# Fitting a minibinder to the helices of a YlbF family regulator

The surface this binder covers is formed by helices near both ends of the target, a YlbF family regulator from Streptococcus halichoeri. Leucines, isoleucines and aromatic rings make much of it oily, with charged side chains alongside. The binder is a 63-residue protein with three helices.

Target sequence: MSDYELALAHLITRLKQHPSILAYHAAKQELYQLPALSKKAYEMKVKQQDGIIFTHIAKDLAAEQSLQRAQSLARELDQHPLVEAYRAKMQDASDLLHHITQMIEEELNKEF

Starting binder sequence: DDEIEDKIKIAVAIIKIVARLSGKSSELAEELKEVLEEAEKEKDARKALKVIVKELKKFLKSL

Computed backbone of the complex, before any changes:
């Protein structure tokens, strides 16, 4: 394992402790500890898939009912404060890492 | 010689990366500076820098 690979592993360990990354993990943990939300998200996905299947077999009423249920569940999930918080923290964590990688790539792609 | 010129170009690139990050986060800039300085010592420093980007992107995907 080269010296820069050791230094990179140390950087990743320090990134895991960065406030943005910690906040993301905390928000994710809080969201996933709510069985009712996980159950709702699972049902939403099942109803979306059922809607696709029913459309393929020309069961139009069943398809519409399934998709309407999925949309209703999606709206309930989108309105939940913990889902909003999770999405914001996920975006913050992603922005941090993309900023770092983009700066390195931009300088590597310039003529020196 | 071309080898010396390439090493100078890579050193300048590293200085620019650290300066840009320091304007946004001095703490992360110091950590990244250590990684980039070690990569600069490699026989193929450009390849090492690309590996660093690849591993950071892999970490992002693991979130």
């Amino acid at each position: 394992m080269s010296d820069y690979e050791l230094a990179l592993a140390h950087l990743i360990t320090r990134l895991k402790q960065h406030p943005s990354i910690l906040a993301y993990h905390a928000a994710k943990q809080e969201l996933y500890q709510l069985p009712a939300l996980s159950k709702k998200a699972y049902e939403m996905k099942v109803k979306q898939q059922d809607g696709i299947i029913f459309t393929h077999i020309a069961k139009d009423l069943a398809a519409e009912q399934s998709l309407q249920r999925a949309q209703s569940l999606a709206r309930e999930l989108d309105q939940h404060p913990l889902v909003e918080a999770y999405r914001a923290k996920m975006q913050d964590a992603s922005d941090l890492l993309h900023h770092i990688t983009q700066m390195i790539e931009e300088e590597l792609n310039k003529e020196f | 010689d071309d080898e010396i010129e390439d090493k100078i170009k890579i050193a300048v690139a590293i200085i620019k990366i650290v300066a840009r990050l320091s304007g946004k986060s001095s703490e992360l800039a110091e950590e990244l500076k250590e990684v980039l300085e070690e990569a600069e010592k490699e026989k193929d420093a450009r390849k090492a820098l690309k590996v660093i980007v690849k591993e950071l992107k892999k970490f992002l995907k693991s979130l």

Every structure and binding effect here is computed, with none measured in a laboratory. Each design mutates the current lead, meaning the best binder so far.

## The binder's tail and the patch around target Arg14

How is valine in place of Leu63 expected to affect binding?

Result: Binding is likely impaired relative to the starting design, which remains the lead. The binder's terminal leucine rests against target Ile21 and Tyr24. Valine keeps the backbone hydrogen bond to Tyr24 but trades Ile21 for target Leu97. Elsewhere, binder Leu60 leaves target Ser94 and binder Glu31 loses its hydrogen bond to target His10, so the cause may not be purely local.

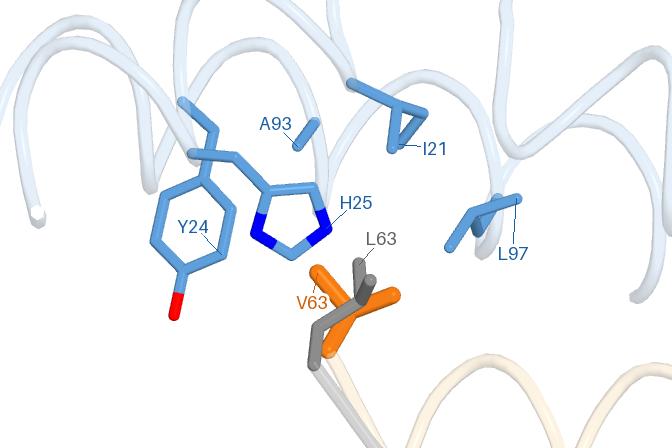
Valine (orange) in place of Leu63 (gray), with target residues including Ile21, Tyr24 and Leu97 in blue. Dashes in these pictures mark polar contacts in a single prediction; the text follows the consensus of the predictions, so the two can differ.

Does combining isoleucine in place of Lys9, valine in place of Ala13, asparagine in place of Leu28 and threonine in place of Glu31 do anything to binding?

Result: Yes, it greatly weakens predicted binding, and no reliable bound structure emerges. In the current lead, Leu28 nestles against target Leu15, His18 and Leu96. Polar asparagine plausibly suits that patch poorly, but its effect cannot be separated from the other mutations.

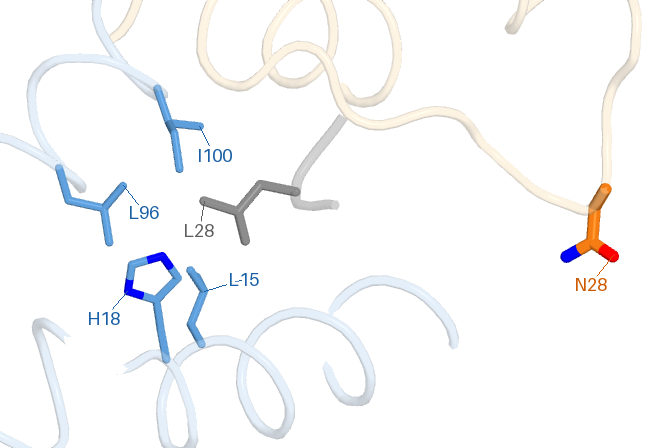
Asparagine in place of Leu28, overlaid on the lead's pose near target Leu15, His18 and Leu96.

Does the design with arginine in place of Glu31 bind less well than the current lead?

Result: Yes, it is predicted to bind far less well. Glu31, on the binder's second helix, forms a salt bridge with target Arg14 and a hydrogen bond with target His10. Arginine would bring extra bulk and a like charge beside Arg14. Crowding or repulsion is only an inference, since the mutant cannot be placed with confidence.

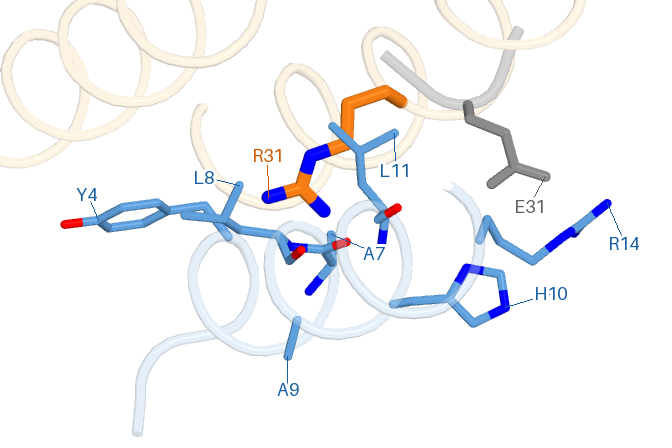
Arginine in place of Glu31, overlaid on the lead's pose near target His10, Leu11 and Arg14.

## Along the target's first helix

Is lysine in place of Val35 likely to harm binding?

Result: Yes, it is predicted to be very harmful. Val35 points from the binder's second helix toward target Ala7, Leu8 and Leu11. The mutant finds no convincing fit, probably because these nonpolar neighbors offer a long, charged side chain nothing to replace the water it would shed.

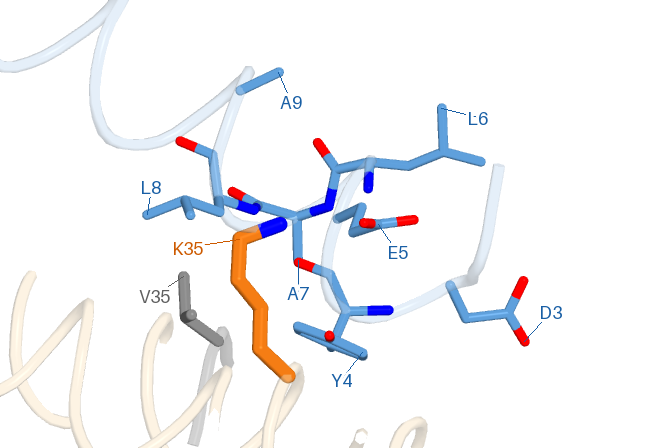
Lysine in place of Val35, overlaid on the lead's pose near target Tyr4, Ala7 and Leu8.

Is there an affinity gain from proline in place of Glu38, leucine in place of Val53, histidine in place of Glu55 and arginine in place of Leu56?

Result: No, predicted affinity falls sharply, and the binder's position becomes uncertain. Proline may disrupt the binder's second helix beside target Tyr4, while arginine puts a charge where Leu56 meets target Leu8 and Thr101. Both are suspects, though neither is tested alone.

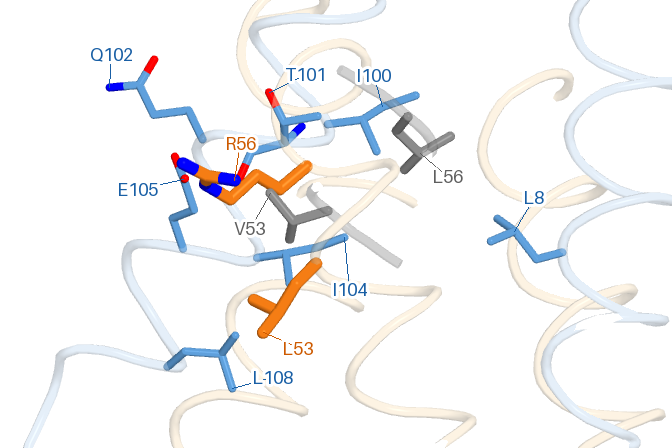
Arginine in place of Leu56 and leucine in place of Val53, overlaid on the lead's pose near target Leu8, Thr101 and Ile104.

What is the expected outcome of alanine in place of Glu31?

Result: Predicted binding improves, and this design becomes the current lead. Alanine gives up the salt bridge to target Arg14 and the hydrogen bond to target His10, settling against target Leu11 and Arg14. Binder Leu28 now reaches Arg14 too, although binder Arg20 loses its salt bridge to target Glu107.

A small, helix-friendly side chain may let the helices sit more snugly. Polar contacts must compete with water, so they can be worth less than they appear.

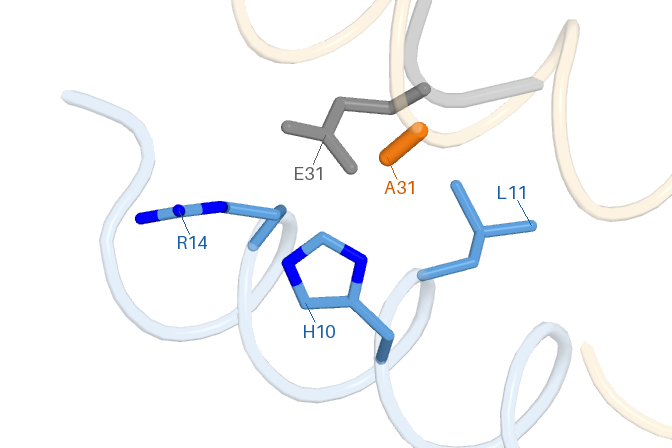
Alanine in place of Glu31, beside target His10, Leu11 and Arg14.

## The target's C-terminal helix

Does threonine in place of Ile17 do anything to binding at all?

Result: Not really, it is predicted to be neutral, and the lead stands. Ile17, on the binder's first helix, touches target Met103, Ile104 and Glu107, whereas threonine reaches only Met103. Binder Leu49 picks up Ile104, which may compensate.

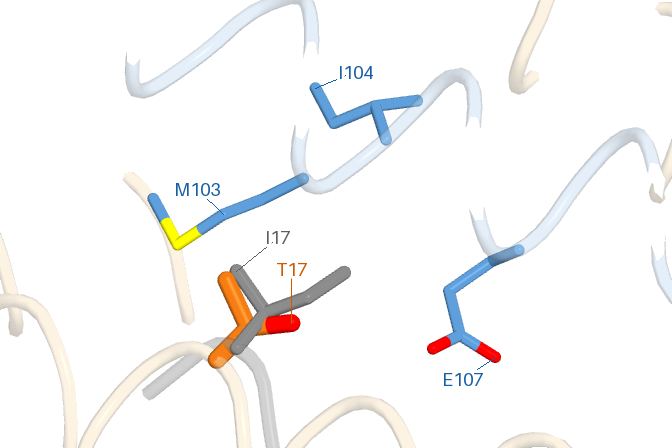
Threonine in place of Ile17, beside target Met103, Ile104 and Glu107.

Does a design with valine in place of Leu49, aspartate in place of Glu55, isoleucine in place of Leu56 and arginine in place of Leu60 bind less well than the current lead?

Result: No, it is predicted to bind better, and all four third-helix mutations join Ala31 in the current lead. Arg60 keeps leucine's contacts with target Leu97 and His98 while adding hydrogen bonds to the side chain and backbone of target Ser94. Arginine suits such mixed surroundings, with a hydrocarbon stem and a polar tip.

Binder Ile56 stays on target Thr101 and exchanges target Ile100 for Leu15 and Leu97. Binder Asp55 still meets target Leu8, while Val49 only grazes target Ile104 and Leu108. Binder Lys16 also gains a salt bridge to target Glu111. No single mutation can claim the improvement.

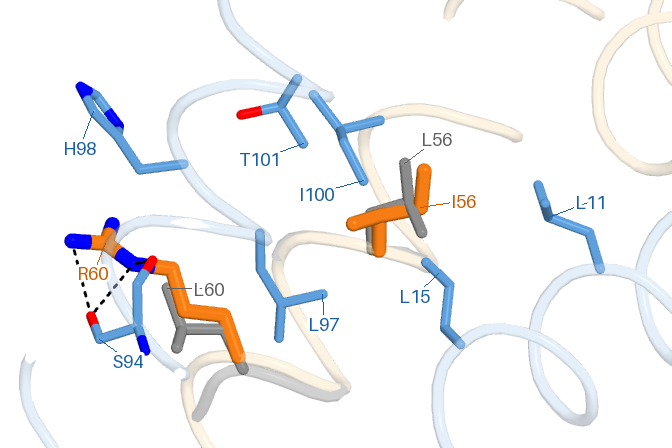
Isoleucine in place of Leu56 and arginine in place of Leu60, with target Leu15, Ser94, Leu97, His98 and Thr101.

Is leucine in place of Lys50 likely to be harmful?

Result: No, it is predicted to be neutral, and the lead keeps lysine. Both side chains reach from the binder's third helix to target Leu108, so lysine's carbon chain may already supply what leucine offers.

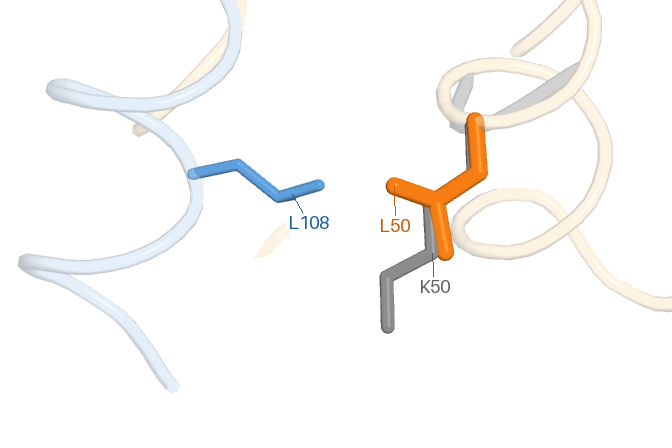
Leucine in place of Lys50, beside target Leu108.

Is valine in place of Ile10 a gain-of-affinity mutation?

Result: No, computed affinity is about the same, and isoleucine stays. From the binder's first helix, either residue touches target Phe112, suggesting that the shorter hydrophobic side chain is enough.

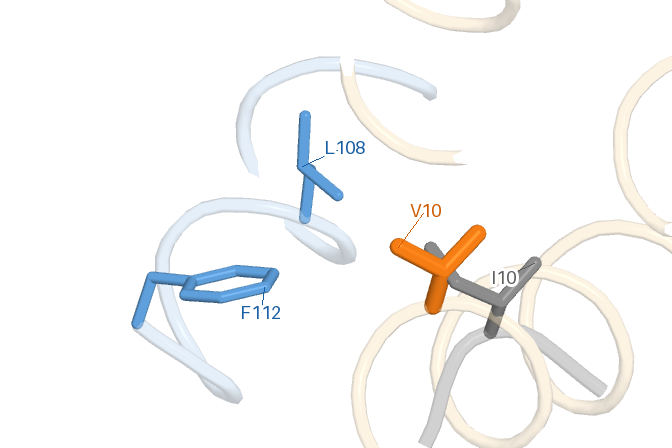
Valine in place of Ile10, with target Leu108 and Phe112.

How is alanine in place of Val53 expected to compare with the current lead?

Result: Modelled binding is comparable, so the lead is unchanged. On the binder's third helix, valine contacts target Thr101, Ile104 and Glu105, while alanine retains only Ile104. The lost contacts may contribute little, or may be offset as binder Ile56 reaches target Leu11.

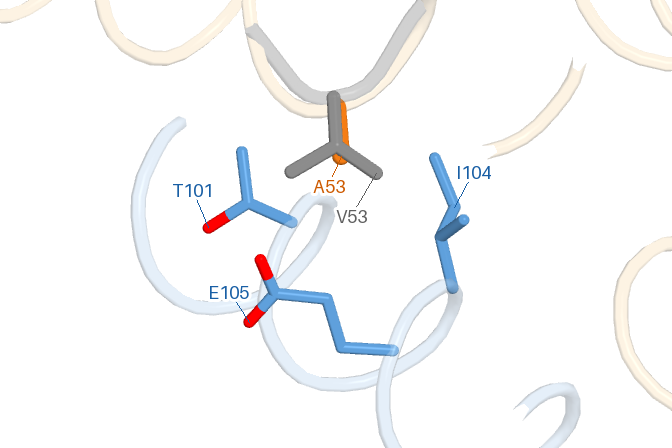
Alanine in place of Val53, beside target Thr101, Ile104 and Glu105.

## Around target Tyr4

Does binding change with alanine in place of both Glu34 and Val35, serine in place of Glu42 and glutamate in place of Ala48?

Result: Yes, it is predicted to weaken greatly, leaving no trustworthy complex, and the design is dropped. In the current lead, Val35, Glu42 and Ala48 all touch target Tyr4, and the backbone of Ala48 hydrogen-bonds to it. Glu34 merely brushes the target. Trimming the ring's neighbors while adding a charge could dismantle its pocket, though the blame cannot be divided.

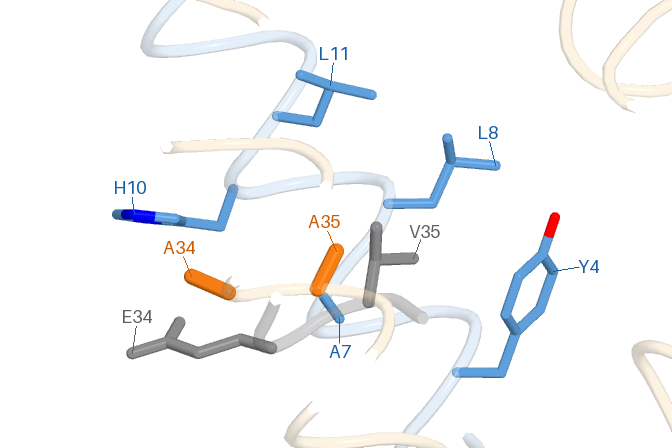
Alanine in place of both Val35 and Glu34, with target Tyr4, Ala7, Leu8, His10 and Leu11.

Does the design with valine in place of Ile52 bind less well?

Result: No, it is predicted to bind about as well, and the lead holds. The shorter third-helix side chain loses target Tyr4 but keeps target Leu8. The ring's other neighbors may cover it adequately.

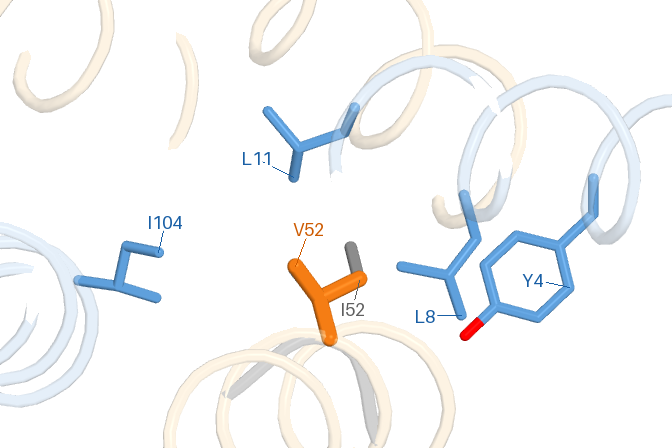
Valine in place of Ile52, with target Tyr4, Leu8, Leu11 and Ile104.

Are leucine in place of Ala31, phenylalanine in place of Glu38, tryptophan in place of Arg46 and tyrosine in place of Val53 likely to harm binding?

Result: Yes, the predicted loss is large, and none is kept. In the current lead, binder position 31 faces target Leu11 and Arg14, 38 faces Asp3 and Tyr4, 46 faces Leu108 and Phe112, and 53 sits by Ile104. Adding bulk at all these sites may hold the helices apart, but without a dependable structure the cause is unresolved.

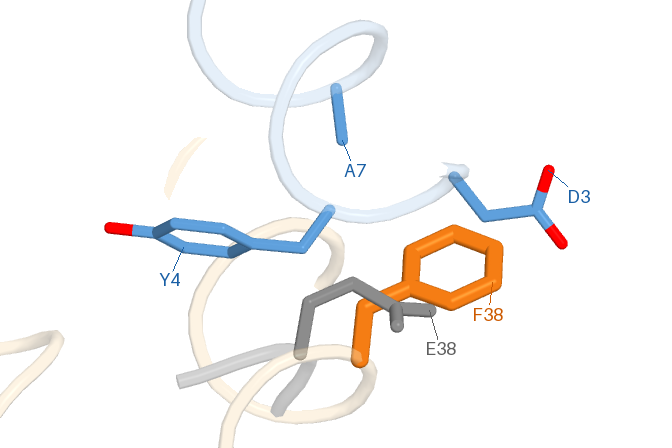
Phenylalanine in place of Glu38, with target Asp3, Tyr4 and Ala7.

## The rim of the interface

Does isoleucine in place of Lys24 increase affinity?

Result: No, predicted affinity is essentially unchanged, and lysine remains. This first-helix lysine has no consistent target partner in the current lead. Isoleucine only skims target Leu96, His99 and Met103, probably burying too little surface to matter.

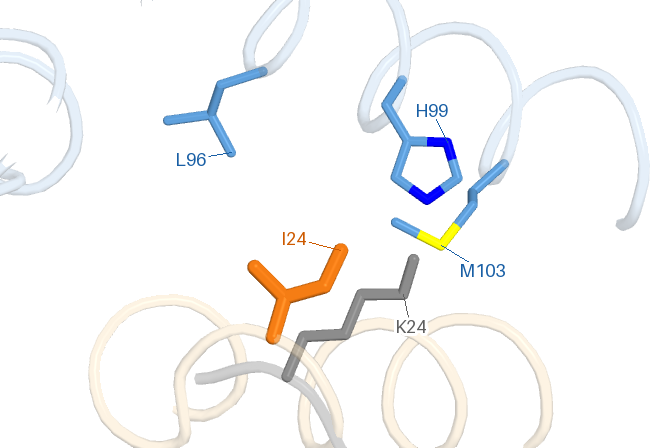
Isoleucine in place of Lys24, near target Leu96, His99 and Met103.

What binding outcome is expected from isoleucine in place of Leu63?

Result: Binding is likely comparable to the current lead, which is retained. Leucine now lies against target Tyr24, Ala93 and Leu97. Isoleucine keeps only Tyr24, adding a backbone hydrogen bond to it. Valine makes that bond too, yet fares worse in the starting design, so these contacts do not explain the difference.

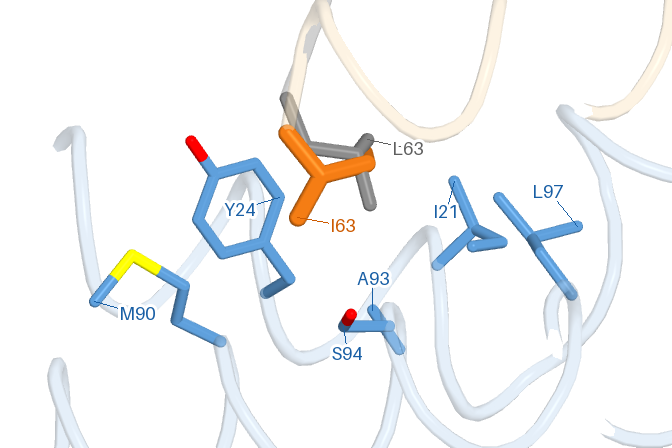
Isoleucine in place of Leu63, with target Ile21, Tyr24, Ala93 and Leu97.

## The whole interface

The best design carries Ala31, Val49, Asp55, Ile56 and Arg60. It is predicted to bind far better than the starting binder, with a confidently modelled interface.

Final binder sequence: DDEIEDKIKIAVAIIKIVARLSGKSSELAEALKEVLEEAEKEKDARKAVKVIVKDIKKFRKSL

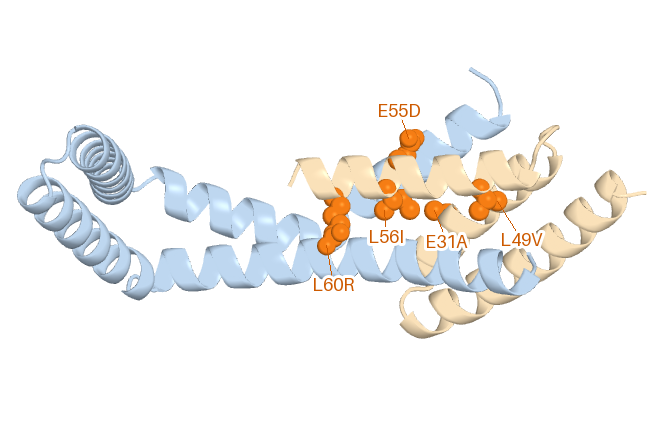
The final complex, with the target in pale blue, the binder in pale orange and side chains that differ from the start as orange spheres.

Against the target's first helix, the predictions favor compact, nonpolar binder residues. The clearest evidence is for alanine at 31, beside target Leu11 and Arg14, and for valine over lysine at 35. Binder positions 35, 38, 39, 42 and 48 surround target Tyr4, an arrangement that appears worth preserving.

On the binder's third helix, they favor a set that includes hydrophobic isoleucine at 56, against target Leu15 and Leu97, and hydrogen-bonding arginine at 60, by target Ser94. That support applies only together with Val49 and Asp55. Binder Lys16, Arg20 and Lys57 pair with target glutamates, though their importance is untested. Positions 10, 17, 24, 50, 52 and 53 each tolerate the single mutation tried.

The predictions argue against arginine at 31, lysine at 35 and, less strongly, valine at 63. Combined mutations also suggest caution with a polar residue at 28, proline in the second helix, charge at 48 or 56, and several bulky additions at once.